# Side-chain swaps in a minibinder against the T-box transcription factor mls-1

The starting design is a 93-residue minibinder whose three helices all touch its target, the T-box transcription factor mls-1 from Rhabditida. All structures and binding effects described here are computed predictions, and none has been measured.

Target sequence: MNRNFSIDAILARKPVEKRKQIITKDNCKFIRVFLQSSNLWRRFHNLGTEMIVTKSGRRMFPTLSVIIAGLDPVKSYVVMVDLECIEMKRFRYSFHQSKWISTGPGESELPSRMFVHTDSPARGAHWMRAPVSFDKMKLTNNQLDNNGHIIVNSMHKYRPRVHIIEQDDSQKRHTFSFEETEFIAVTAYQNHRITSLKIESNPFAKGFRECEVQGIEMNSVGGMTGGPAFQSVFPLIFPYFANLASNMNVNK

Starting binder sequence: SPFVNRLAREARRALNAFMVFYGDASAAGDKDLEEDVIDTTVLILWHLKAKAKEKIVEIFDSGDTSDEAKELKAESQKLHDKLKDVVPKLLAL

Binder helix 1 lays L15, F18, M19 and Y22 against a hydrophobic target surface that includes F230, V233, I237 and F241. Helix 2 begins with the acidic E35, D36 and D39, which form salt bridges with a basic patch around target R58 and R59. It then crosses target F204, F208 and I199 and runs on to H192, F95 and H96. Helix 3 leans mainly on target Y240, N243 and L244.

Each candidate below carries one or two swaps and is compared with the parent sequence, meaning the best design up to that point.

## I44N

I44N probably leaves the binder holding the target less tightly, according to the prediction. In helix 2, I44 rests against target I199, F208 and R209. Asparagine makes a hydrogen bond to R209 but gives up that packing, which suggests that a polar bond is poor compensation for nonpolar contact here. The parent sequence keeps I44.

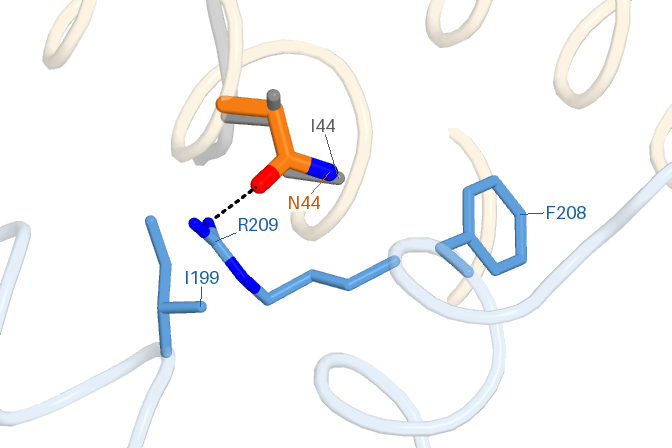
The I44N swap beside target I199, F208 and R209, with the old side chain in gray, the new one in orange and target residues in blue. Here and below, any dashes link polar atoms that lie close in one sampled model; only those that persist from model to model count as bonds in the text.

## V37M+K53W

V37M+K53W is expected to weaken binding. Both positions lie in helix 2. Methionine meets the same target rings as valine, F204 and F208, whereas tryptophan loses the lysine's contact with target F95 and finds no lasting partner. Binder W46 also loses touch with target I52 and T187. Position 53 looks the likelier culprit, but the swaps are not tested separately, and neither is kept.

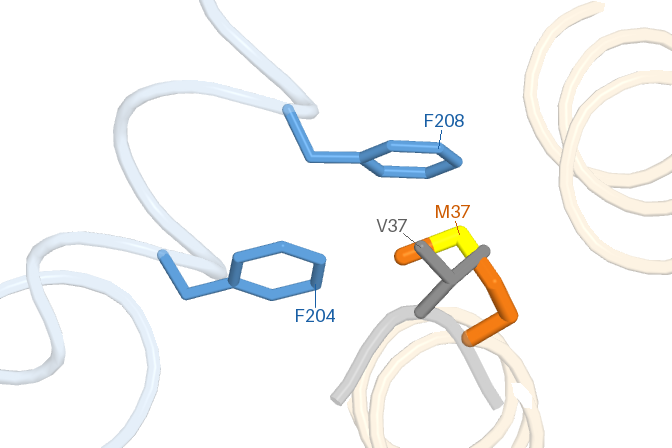
The V37M swap with target F204 and F208.

## R12I

What R12I is predicted to do to binding is strengthen it. In helix 1, R12 lies against target F241, A245 and V250, a charged residue in nonpolar company. Isoleucine keeps F241 and A245 and reaches L244 in place of V250. A compact hydrophobic side chain plausibly suits this surface because it has no charge to strip of water. R12I joins the parent sequence.

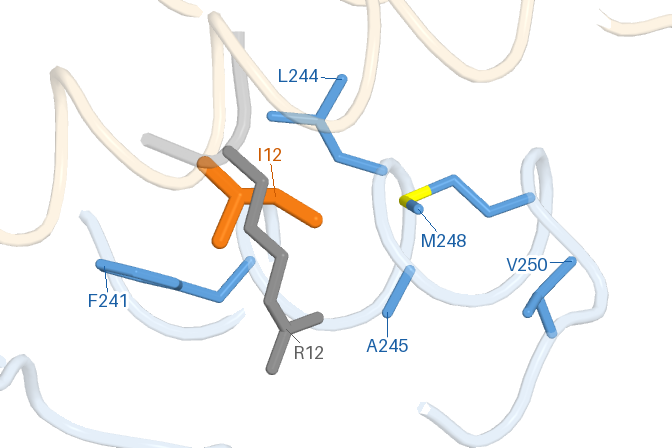
The R12I swap among target F241, L244, A245, M248 and V250.

## K51T

Relative to the parent sequence, K51T makes the modelled interaction neither clearly stronger nor weaker. K51, in helix 2, leans on target H192, which the shorter threonine only grazes. The salt bridge from binder E54 to target R193 also disappears, so neither contact appears to matter much. The swap is not carried forward.

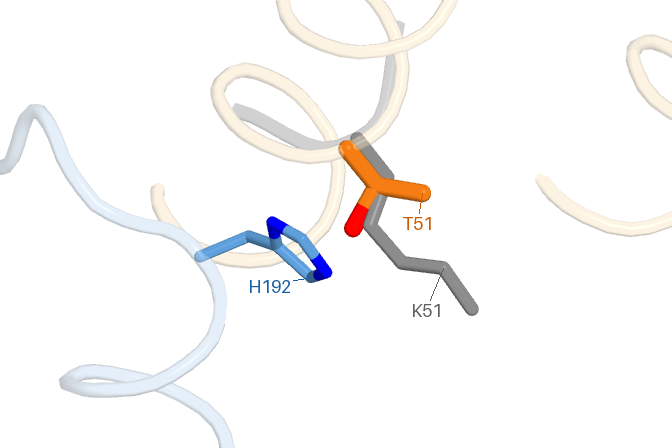
The K51T swap next to target H192.

## D36F

If the binder takes D36F, it is predicted to bind far less strongly. Early in helix 2, D36 forms a salt bridge with target R59 and touches F204. Phenylalanine retains only the F204 contact, and binder D39 loses its own bridge to R59 while E35 stops packing against it. The likely lesson is that these acids work as a network, so replacing one can unsettle its neighbours. D36 stays.

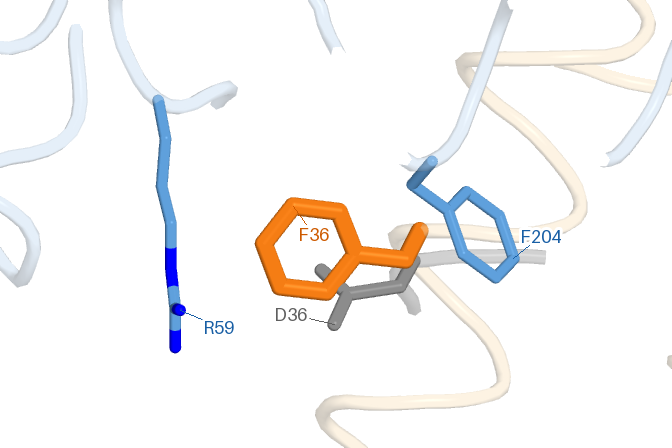
The D36F swap with target R59 and F204.

## H47D

H47D probably loosens the binder's hold, as computed. In the middle of helix 2, H47 nestles among target H192, T195, S196 and I199, hydrogen bonding to T195 and to the backbone of H192. Aspartate replaces all this with a hydrogen bond to S196. The histidine ring seems to supply both shape and well-placed polar atoms, which a small acid cannot match. The swap is dropped.

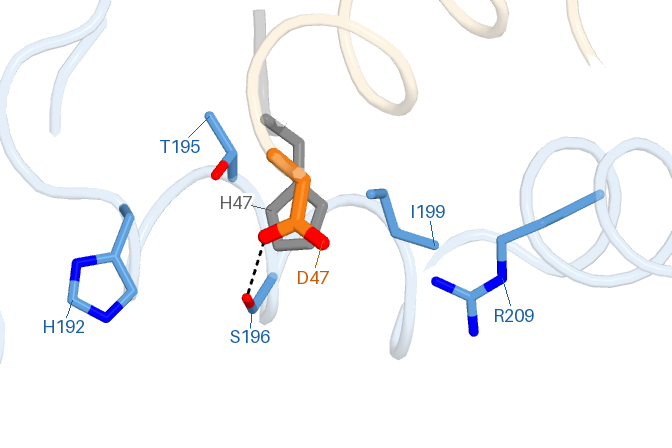
The H47D swap among target H192, T195, S196, I199 and R209.

## A50L

A50L is expected to improve binding. One turn beyond H47, binder A50 reaches only target H192. Leucine keeps that contact and extends to target F95, Y189, Q190 and N191, apparently filling space that the methyl group leaves empty. A small residue at an interface is worth examining for this kind of spare room. The parent sequence now carries R12I+A50L.

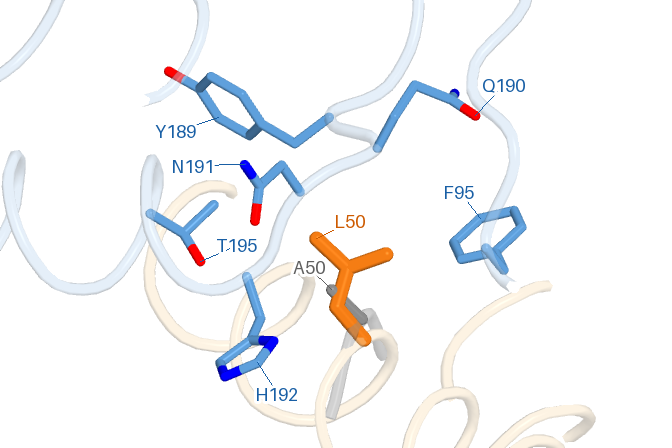
The A50L swap with target F95, Y189, Q190, N191 and H192.

## S26T

What S26T does to predicted binding is leave it about as is. In the parent sequence, S26 of helix 1 only brushes the target stretch from G227 to F230, and threonine makes no stable contact. There seems to be little here to lose, and S26 remains.

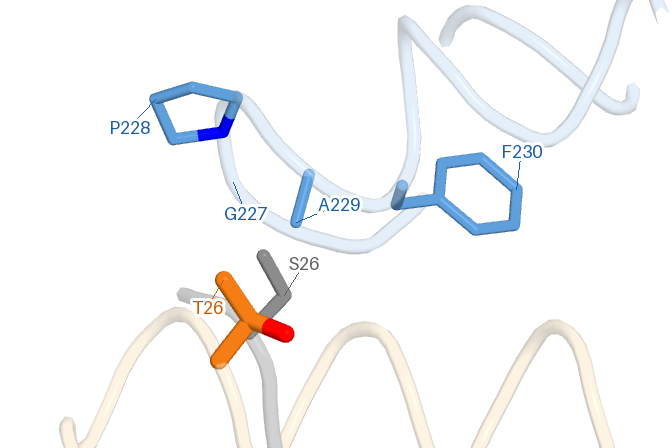
The S26T swap near target G227, P228, A229 and F230.

## H47Q

Relative to the parent sequence, H47Q makes the computed interaction weaker. Glutamine touches target T195 and hydrogen bonds to S196 and R209, but it lacks histidine's bonds to T195 and the H192 backbone, along with most of its packing. Binder K51 also ends up near the like charge of target R209. Since a neutral replacement falls short as aspartate does, the ring's fit is a better explanation than charge alone. H47 is retained.

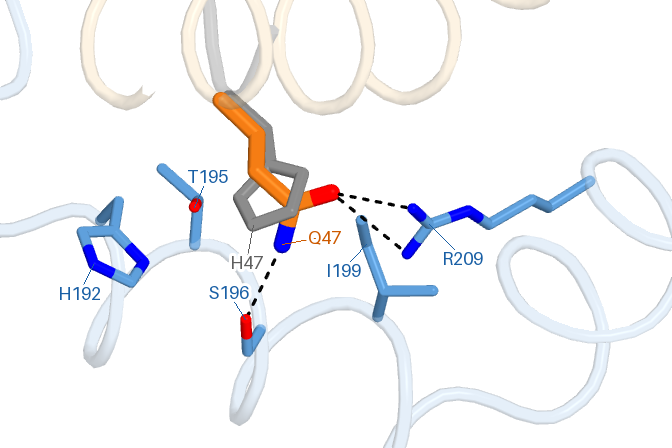
The H47Q swap among target H192, T195, S196, I199 and R209.

## R13K

If the binder takes R13K, it is predicted to bind about as strongly. R13, in helix 1, skims target R209, E210 and C211, and lysine is similarly loose against R209 and C211. Keeping the same charge at a marginal position plausibly changes little. The parent sequence is unchanged.

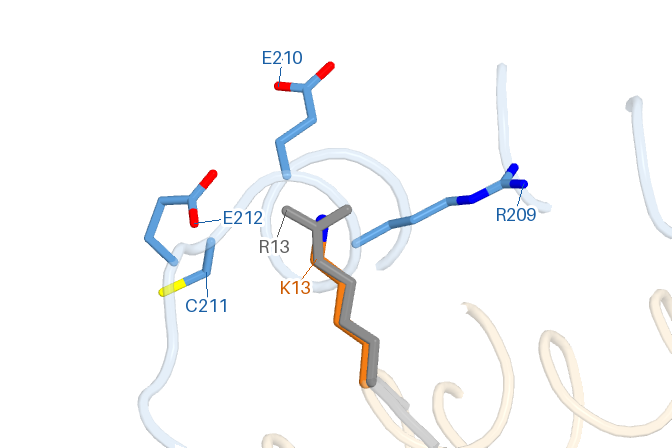
The R13K swap near target R209, E210, C211 and E212.

## W46S+F60E

W46S+F60E probably leaves the binder gripping the target more tightly, going by the prediction. In helix 2, W46 covers target T187, A188 and Y189, while serine touches only Y189. Farther along, F60 rests on target H96, which glutamate hardly reaches. Elsewhere, binder F21 and Y22 gain contact with target V213 and V233 respectively, and binder K89 gains a hydrogen bond to target Y240.

The reduced contacts at the swapped positions do not explain the result. Shedding large rings may let the other helices settle better, but neither swap can be credited alone. Both enter the parent sequence.

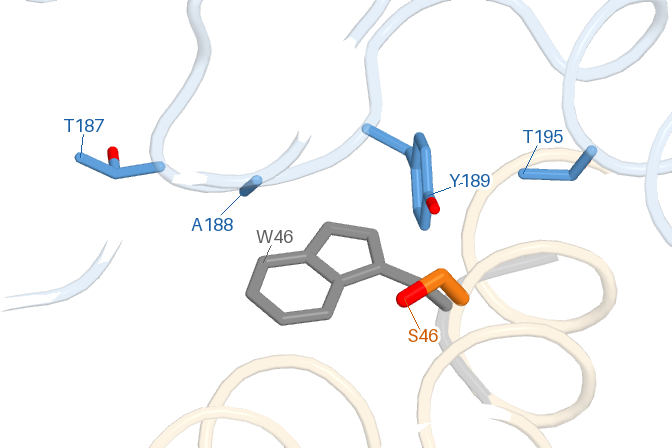
The W46S swap with target T187, A188, Y189 and T195.

## R13H+T40L

R13H+T40L is expected to leave binding much as it is. Histidine turns the faint contacts of R13 into hydrogen bonds with the backbone of target F208 and R209. In helix 2, leucine keeps threonine's contacts with target F204 and F208 and trades A205 for N202. Other contacts come and go, with binder I44 losing target R209, so gains and losses may cancel. Neither swap is kept.

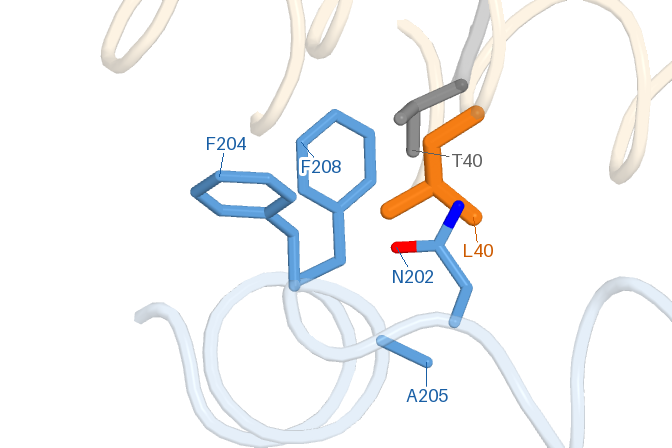
The T40L swap among target N202, F204, A205 and F208.

## R13K on the updated parent sequence

What R13K does to modelled binding in this setting is leave it essentially unchanged. Where arginine only skirts target R209 and C211, lysine now forms a salt bridge with target E212, while binder M19 loses target F241. A salt bridge at the edge of an interface competes with water, which may be why this one brings no evident gain. R13 stays.

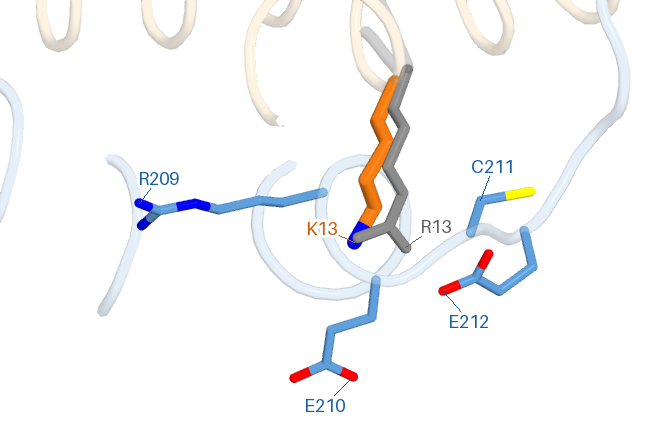
The R13K swap alongside target R209, E210, C211 and E212.

## A8Y+A17L

Relative to the parent sequence, A8Y+A17L makes the predicted interaction neither noticeably stronger nor weaker. Both helix 1 positions reach further: tyrosine adds target L244 and N247 to M248, and leucine adds target C211 and V213 to F208. However, binder V20 and F21 lose target V213, and binder V37 loses target F208. The larger side chains may simply take over surface their neighbours already cover. Both alanines remain.

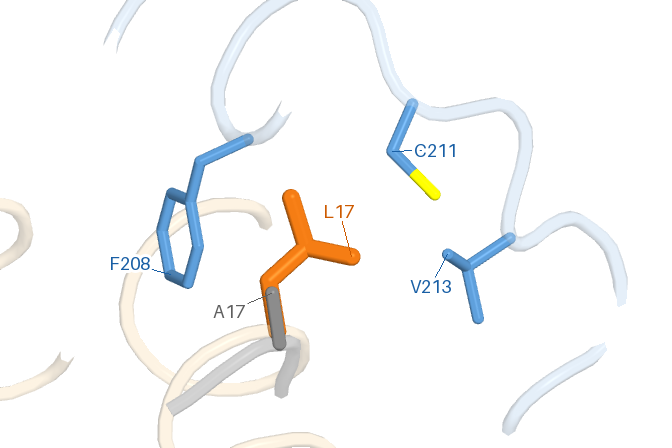
The A17L swap with target F208, C211 and V213.

## D61Q

If the binder takes D61Q, it is expected to bind roughly as well as before. Late in helix 2, D61 hydrogen bonds to target H96. Glutamine does too and adds a bond to that residue's backbone, while binder K82 loses target L244. Either polar side chain seems adequate, and D61 is retained.

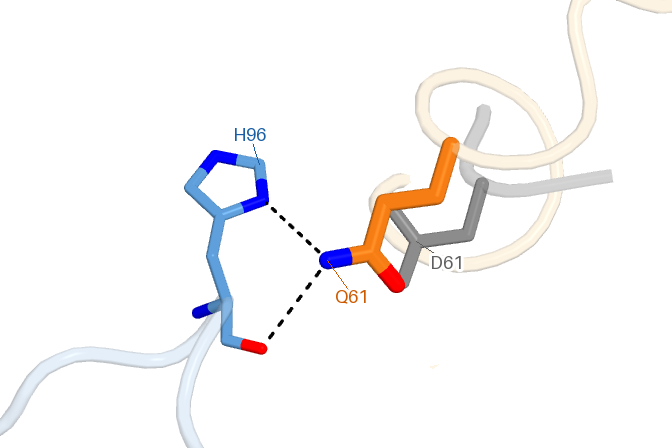
The D61Q swap beside target H96.

## K53M

K53M probably leaves the binder holding on about as tightly, by the prediction. Lysine and methionine both lie against target F95, suggesting that this helix 2 position uses a slender, flexible chain more than a charge. That would also fit the bulky tryptophan's failure to keep the contact. K53M is not carried forward.

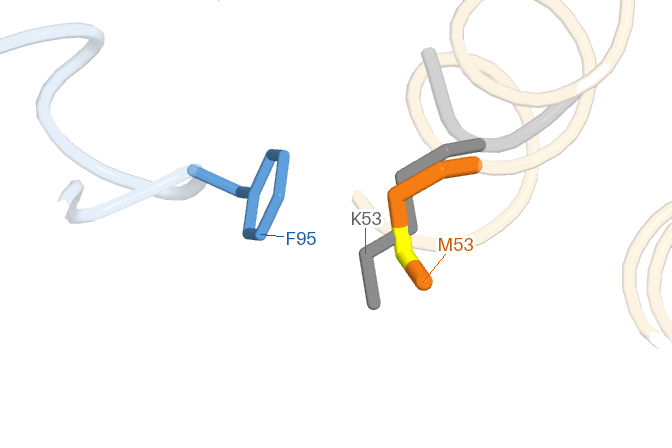
The K53M swap beside target F95.

## R12I+W46S+A50L+F60E

The best design overall carries R12I+W46S+A50L+F60E. It is predicted to bind far better than the starting design, and its interface is modelled with confidence.

Final binder sequence: SPFVNRLAREAIRALNAFMVFYGDASAAGDKDLEEDVIDTTVLILSHLKLKAKEKIVEIEDSGDTSDEAKELKAESQKLHDKLKDVVPKLLAL

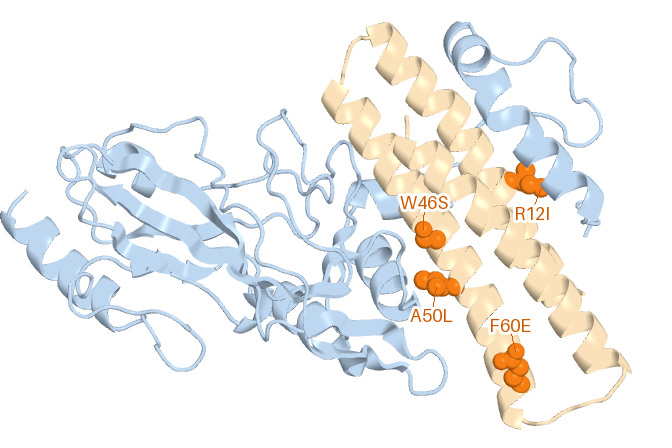
The whole final complex, with the target in pale blue, the binder in pale orange and the side chains that differ from the start as orange spheres.

## What this target wants from a binder

The predictions favor a helix 2 whose chemistry changes along its length to match the target. It needs an acid at 36, flanked by E35 and D39, facing target R58 and R59. It then needs a hydrophobic side chain at 44 against target I199 and F208, histidine at 47 beside target H192 and T195, and leucine at 50 reaching target F95 and Y189. Serine at 46 and glutamate at 60 are favored over the original aromatics, though only as a pair so far.

On helix 1, the predictions prefer isoleucine to arginine at 12, against target F241 and L244. Binder M19 and F21, like L43 on helix 2, also make broad nonpolar contacts, and helix 3 meets target Y240, but no swap tests those positions.

The changes to avoid, on these predictions, are breaking the acidic cluster, putting a polar residue at 44, exchanging H47 for aspartate or glutamine, and combining V37M with K53W. Extra bulk at 8 and 17 and extra polar bonds at 13 or 61 bring no clear predicted benefit. Added contact appears most useful where it fills unoccupied space and leaves the neighbouring interactions intact.